Changes to an antibody Fv against a GYD domain-containing protein

The target is a GYD domain-containing protein from a Rhodospirillaceae bacterium.

Target sequence: MPLFMTEAKFTEETLGLMTTRPSDRPDAVAKVIEAHGGKLQNFYWVFGDTDVVFTYEARNNETALAILMALSNGDAVAFHKTRVLISNKEAMAAMRRAGRVKTGYTWPRREWEGWIDEGGEG

Starting Fv, numbered sequentially along each chain: VH: QVQLVQSGAEVKKPGSSVKVSCKASGGSLYFHYVSWVRQAPGQGLEWMGGIFAFLGADNYAQKFQGRVTITADESTSTAYMELSSLRSEDTAVYYCARTSSSVGGFMPIWGQGTMVTVSS VL: DIQMTQSPSTLSASVGDRVTITCRASRDISDKLAWYQQKPGKAPKLLIYLASNLHSGVPSRFSGSGSGTEFTLTISSLQPDDFATYYCQQKSPGFIFTFGGGTKVEIK

Co-folded model of the target and the binder:
Amino acid sequence: MPLFMTEAKFTEETLGLMTTRPSDRPDAVAKVIEAHGGKLQNFYWVFGDTDVVFTYEARNNETALAILMALSNGDAVAFHKTRVLISNKEAMAAMRRAGRVKTGYTWPRREWEGWIDEGGEG
Amino acid sequence: QVQLVQSGAEVKKPGSSVKVSCKASGGSLYFHYVSWVRQAPGQGLEWMGGIFAFLGADNYAQKFQGRVTITADESTSTAYMELSSLRSEDTAVYYCARTSSSVGGFMPIWGQGTMVTVSS
Amino acid sequence: DIQMTQSPSTLSASVGDRVTITCRASRDISDKLAWYQQKPGKAPKLLIYLASNLHSGVPSRFSGSGSGTEFTLTISSLQPDDFATYYCQQKSPGFIFTFGGGTKVEIK
Repeated sequence: MPLFMTEAKFTEETLGLMTTRPSDRPDAVAKVIEAHGGKLQNFYWVFGDTDVVFTYEARNNETALAILMALSNGDAVAFHKTRVLISNKEAMAAMRRAGRVKTGYTWPRREWEGWIDEGGEG
Repeated sequence: QVQLVQSGAEVKKPGSSVKVSCKASGGSLYFHYVSWVRQAPGQGLEWMGGIFAFLGADNYAQKFQGRVTITADESTSTAYMELSSLRSEDTAVYYCARTSSSVGGFMPIWGQGTMVTVSS
Repeated sequence: DIQMTQSPSTLSASVGDRVTITCRASRDISDKLAWYQQKPGKAPKLLIYLASNLHSGVPSRFSGSGSGTEFTLTISSLQPDDFATYYCQQKSPGFIFTFGGGTKVEIK
């Protein structure tokens, strides 16, 4: 199942309200994700330009988008950004595929120039 | 589009309580702040408080602390405002309103209002 | 505890007049101000948000300006449909709101 990572910034109204009534954000976010057949994996508060980061599984891009629309279609979130996460195993499979496919592309270089002087194929 | 439909007019005696409902149709209230605003006859608008169910949080204007309880039922998309220890000066129209981040966190969507009359 | 002071409380005008309503905040609220129109027996209707942004479906004769502590609502050419009461509203972090006292715009 594809894995996604979302960072989100809460509105100042939302943060202000949370200081008077603390709330369990992982539980609330997990309920939304699970309603779409996904699964929350990790949730953290962060310093910086966003307030929280969380990772979750979703069946596909359409499901992940529906989750994000549900979470951002309200008053709590000022902005968010999302990445699809690619496992190292998946990345290695892609590397092997890229190595097998012949495209006809040839890196520009000088043939027979000093191997040491050029650093060659770097 | 989301519409807010409130419960009907009420006549109450001093010292009693009233509970006004606000039901959303065409959408959910869960991800939005729902505000309660009242207006006495011939007077201006007065914010009372509200609830944000996604945050599990309610808040109140200082004037109403201790007399107002605002709740929400996620399963029915309904918010409630209960005002206790009613007095004649609580005679007013009570509105619910939903905020929206698309208009800077202000109130684009209002219920039709509920008249509450407090008389002996 | 921000106070909002509207002026005037009542304004008499004719169709075609330029109307200006003022709202003052007791302290700096940046652009965190909205304007509402209310007709008798009806819920308020959002006109302007964040001081100057026209809400969808609101006629272009309405405009808002200001920041900090002083704000204005302007109707460039008053129409019969514009005779109503107008309220400003500030918002503060934590979903805290205050309305102004209102300005009733009446036919002259």

All structures and binding effects described here are predicted by computation, and none has been measured in a laboratory.

Trial 1. Heavy-chain F52V puts a small branched side chain in CDR-H2, where the phenylalanine rests against target L17, D75 and A76. The change is predicted to be deleterious, so the starting design stays. Valine reaches only L17, and although heavy-chain F54 gains contacts, heavy-chain A57 and S101 lose some. Valine is probably too short to fill the space the ring occupies.

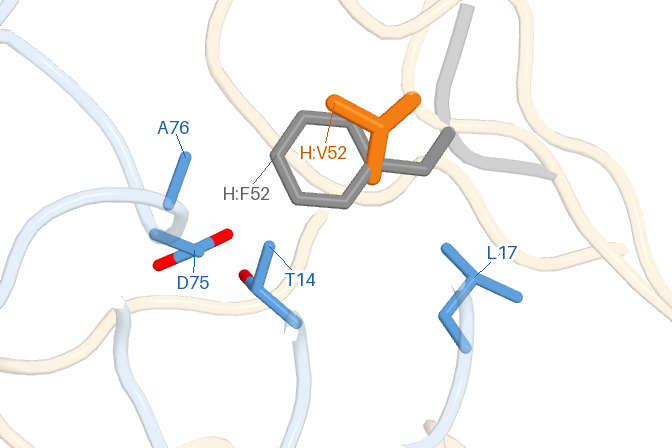
Heavy-chain F52V near target T14, L17, D75 and A76, with the old side chain in gray, the new one in orange and target residues in blue. Here and below, any dashes link polar atoms that lie close in one sampled model; the text follows the consensus of the predictions, so the two can differ.

Trial 2. Heavy-chain S100R places a long, positive side chain in CDR-H3, where the serine only grazes target D75. The predicted effect is neutral, and serine stays. Arginine also makes little contact with D75 and forms no salt bridge. Opposite charges need a suitable geometry to pair, which this position does not seem to offer.

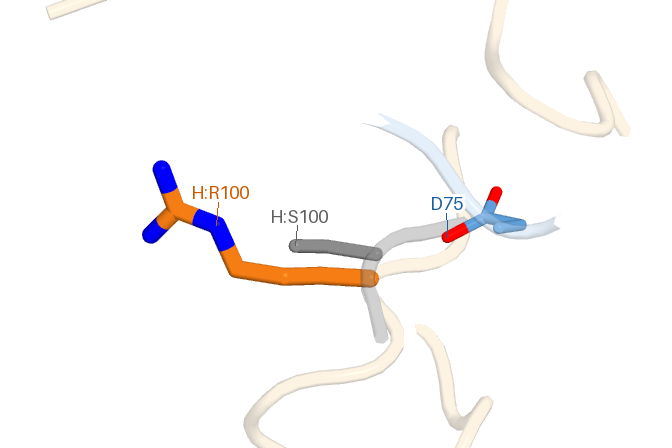
Heavy-chain S100R beside target D75.

Trial 3. Heavy-chain S101K changes the next CDR-H3 residue, a serine that hydrogen bonds to the backbone of target G74 and, through its own backbone, to target D75. The variant ranks better and becomes the best design so far. Lysine keeps those bonds, lies against G74 and adds hydrogen bonds to the backbone of target S72 and V77. Heavy-chain F54 also gains packing against target R25. The likely explanation is reach: lysine can carry its ammonium group to the end of a target helix, where exposed backbone carbonyls suit a positively charged donor.

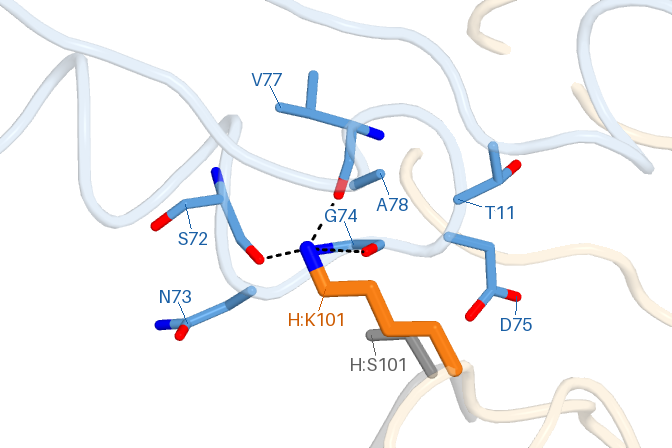
Heavy-chain S101K with target S72, G74, D75 and V77.

Trial 4. Heavy-chain D58W, in CDR-H2, replaces an aspartate that forms a salt bridge with target R21. It ranks about level with the best design so far and is not kept. Tryptophan leans on R21 instead, while heavy-chain Y33 gains contact with target L17 and light-chain P93 loses contact with target E12. Aromatic packing against the arginine may roughly repay the lost charge pair.

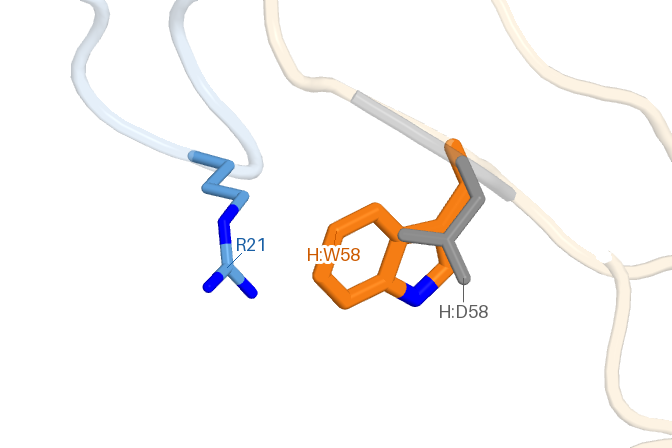
Heavy-chain D58W next to target R21.

Trial 5. Heavy-chain F52Y adds a hydroxyl to the ring that sits against target L17, D75 and A76. The predicted effect is negative, and phenylalanine stays. Tyrosine preserves the packing and even hydrogen bonds to the backbone of D75 and A76, though light-chain P93 loses touch with target E12. These contacts do not readily explain the result. One possibility is that burying the hydroxyl costs more than its new bonds return.

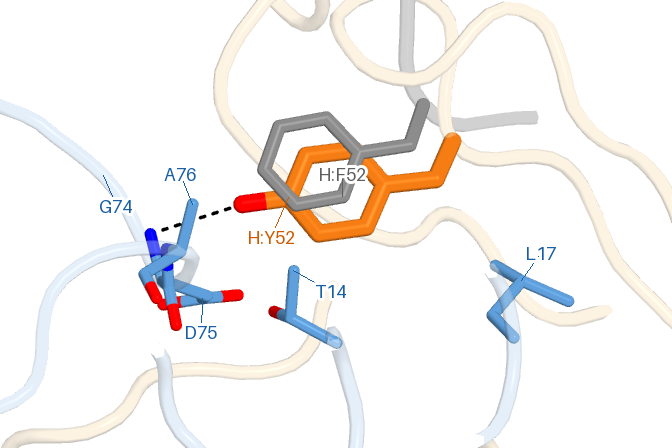
Heavy-chain F52Y among target L17, G74, D75 and A76.

Trial 6. Heavy-chain L55I moves the branch point of a CDR-H2 side chain that touches target T14 and L17, at a position whose backbone hydrogen bonds to target S23. This is predicted to be beneficial and is carried forward alongside heavy-chain S101K. Isoleucine retains those interactions and also meets target M18. Since leucine and isoleucine are the same size, the gain probably comes from a closer match to the shape of this helix face.

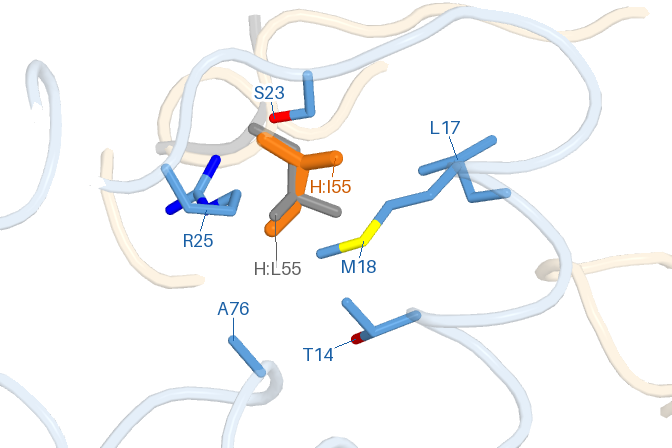
Heavy-chain L55I with target T14, L17, M18 and S23.

Trial 7. Heavy-chain F54E puts an acid in CDR-H2, where the ring lies against target R25, A28, L71 and A76 and the backbone hydrogen bonds to R25. The variant ranks worse and is dropped. Glutamate keeps the backbone bond and forms a salt bridge with R25, and heavy-chain G56 gains a hydrogen bond to target R21, but the ring's packing is gone. The new polar interactions apparently cannot make up for leaving a largely nonpolar patch uncovered.

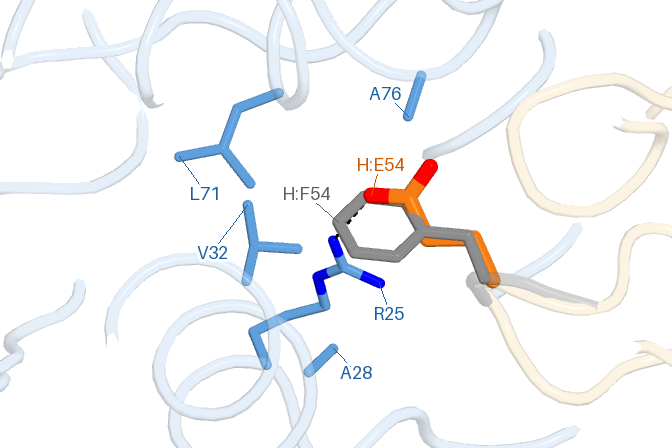
Heavy-chain F54E near target R25, A28, L71 and A76.

Trial 8. Heavy-chain A57I enlarges a small CDR-H2 residue in contact with target L17 and R21. The predicted effect is positive, making this the best design so far. Isoleucine holds those contacts and extends to target M18, although heavy-chain F54 no longer packs against target R25. Alanine seems to leave room for more hydrocarbon here, on the same helix face that heavy-chain I55 covers.

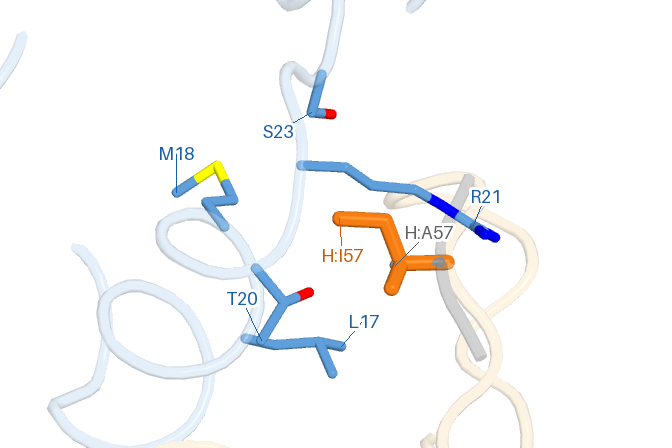
Heavy-chain A57I alongside target L17, M18 and R21.

Trial 9. Heavy-chain S100N swaps in an amide for the CDR-H3 serine that brushes target D75. The change is predicted to be neutral and is left out. Asparagine can donate hydrogen bonds, but its contact with D75 is just as marginal, which likely explains why little changes.

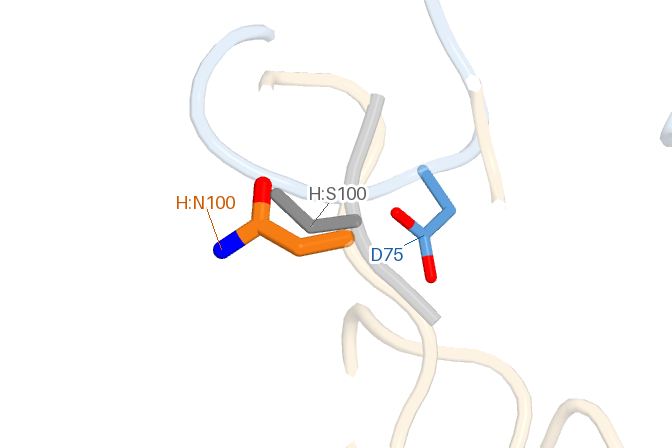
Heavy-chain S100N beside target D75.

Trial 10. Heavy-chain S100D gives the same position, at the fringe of target D75, a negative charge. The ranking is essentially unchanged, and serine again stays. Aspartate brings like charges close together, yet no clear penalty appears. With arginine, asparagine and aspartate all behaving like serine, this side chain probably contributes little to the interface.

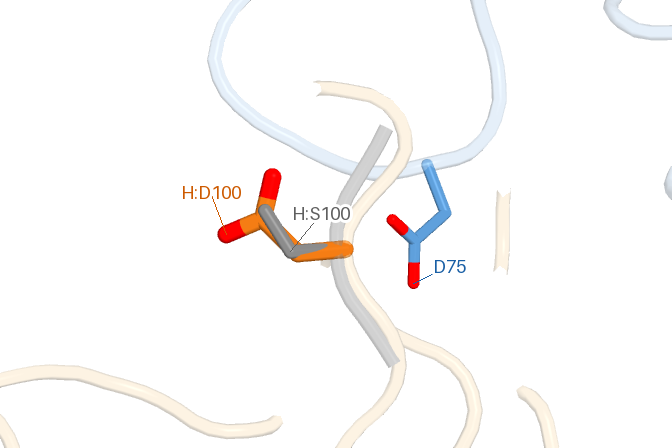
Heavy-chain S100D beside target D75.

Trial 11. Light-chain F95Y adds a hydroxyl to a CDR-L3 ring that rests on target E13 and L17. The predicted effect is neutral, so the change is not adopted. Tyrosine touches the same residues, and heavy-chain K101 picks up packing against target D75. The shared ring presumably does the work, with the hydroxyl accommodated more easily than at heavy-chain position 52.

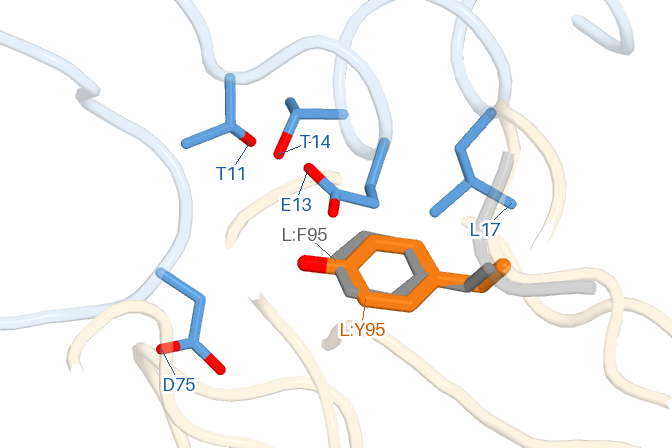
Light-chain F95Y with target E13, T14 and L17.

Trial 12. Heavy-chain F52R substitutes a flexible, charged side chain for the CDR-H2 ring that contacts target L17, D75 and A76. It ranks far worse than the best design so far and is discarded. The complex cannot be modelled with confidence, so there are no new contacts to interpret. Together with the valine and tyrosine results, this suggests that the site needs a bulky, fully nonpolar group, even with acidic D75 close by.

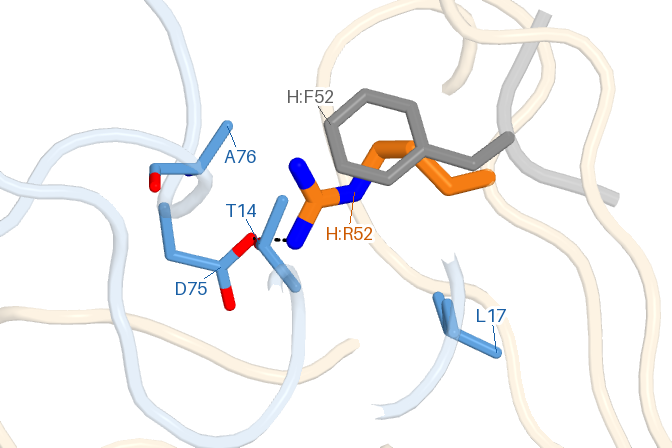
The site of heavy-chain F52R, with target T14, L17, D75 and A76.

Trial 13. Light-chain G94A adds a methyl group to a CDR-L3 glycine whose backbone hydrogen bonds to the backbone of target E13. The variant ranks about the same, and glycine is retained. Alanine preserves the bond and touches target G16. There appears to be room for a methyl, though little to gain from it.

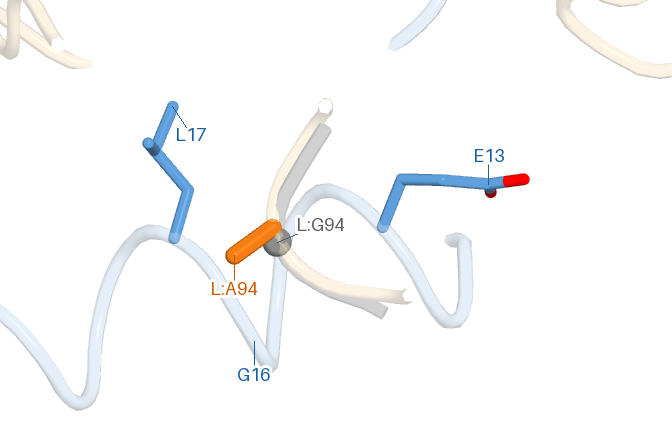
Light-chain G94A near target E13, G16 and L17.

Trial 14. Light-chain G94I puts a larger, beta-branched residue in place of that glycine, the backbone partner of target E13. This is predicted to be deleterious and is not kept. Isoleucine contacts target G16, as alanine does, but the hydrogen bond to E13 disappears. Its bulk probably pushes the loop out of bonding position, which would explain why alanine is tolerated and isoleucine is not.

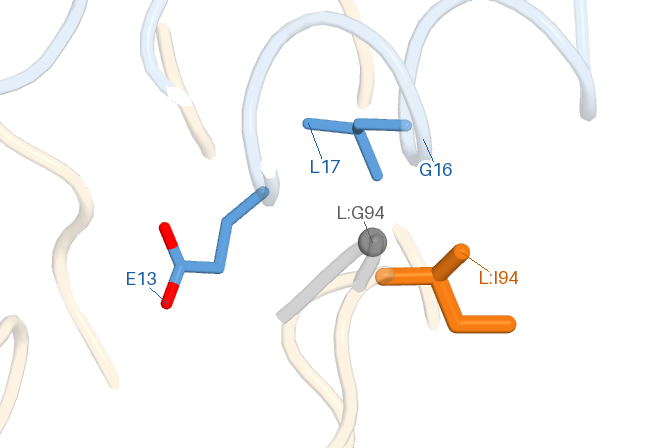
Light-chain G94I near target E13, G16 and L17.

Trial 15. Heavy-chain F54L exchanges aromatic for aliphatic in CDR-H2, where the ring covers target A28, L71 and A76 and the backbone bonds to target R25. The variant ranks worse, so phenylalanine remains. Leucine keeps only the backbone bond, and heavy-chain F31 also loses its packing against target V32 and A70. As both leucine and glutamate give up the ring's contacts, the position seems to depend on phenylalanine's size and shape as well as its hydrophobicity.

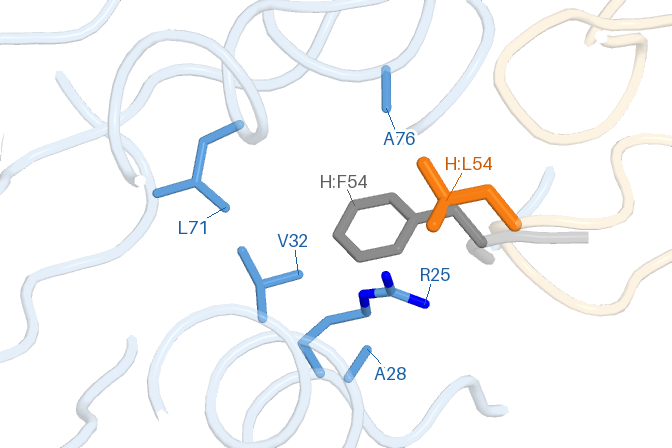
Heavy-chain F54L with target R25, A28, V32, L71 and A76.

The best design overall carries heavy-chain S101K, L55I and A57I, with the light chain unchanged. It ranks far better than the starting design, and its interface is predicted with confidence.

Final sequence: VH: QVQLVQSGAEVKKPGSSVKVSCKASGGSLYFHYVSWVRQAPGQGLEWMGGIFAFIGIDNYAQKFQGRVTITADESTSTAYMELSSLRSEDTAVYYCARTSKSVGGFMPIWGQGTMVTVSS VL: DIQMTQSPSTLSASVGDRVTITCRASRDISDKLAWYQQKPGKAPKLLIYLASNLHSGVPSRFSGSGSGTEFTLTISSLQPDDFATYYCQQKSPGFIFTFGGGTKVEIK

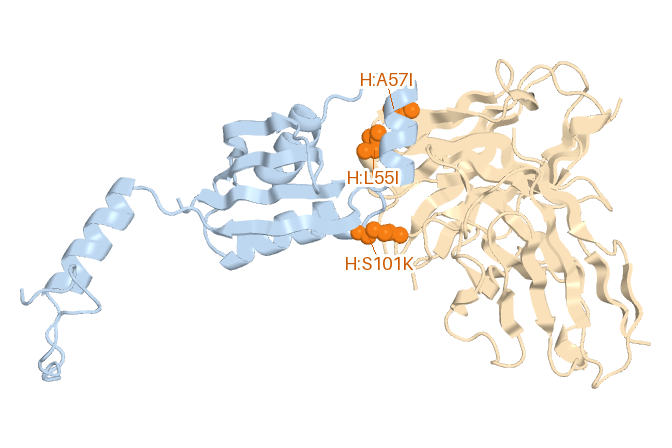
The whole final complex, with the target in pale blue, the binder in pale orange and side chains that differ from the start as orange spheres.

Against this target, the predictions favor a CDR-H2 with closely fitted hydrophobic side chains. That means phenylalanine at heavy-chain 52, against target L17, D75 and A76, and at heavy-chain 54, over target A28, L71 and A76. Isoleucines at heavy-chain 55 and 57 extend the packing to target M18. In CDR-H3, they favor lysine at heavy-chain 101, a long donor that reaches the target backbone at S72, G74 and V77.

The modelled interface also includes hydrogen bonds to target D75 from heavy-chain F31, H32, Y33 and T99, and a salt bridge from light-chain K91 to target E13, though no trial tests those positions. Light-chain 94 is best kept small, as glycine or alanine, to preserve its backbone bond. Heavy-chain 58 and 100 and light-chain 95 accept the replacements tried without a predicted gain.

The changes to avoid are shrinking the phenylalanine at heavy-chain 52 or 54, making either more polar, and placing a bulky branched residue at light-chain 94. At those heavy-chain positions, the predictions favor the plain aromatic ring even over replacements that offer new hydrogen bonds or a salt bridge.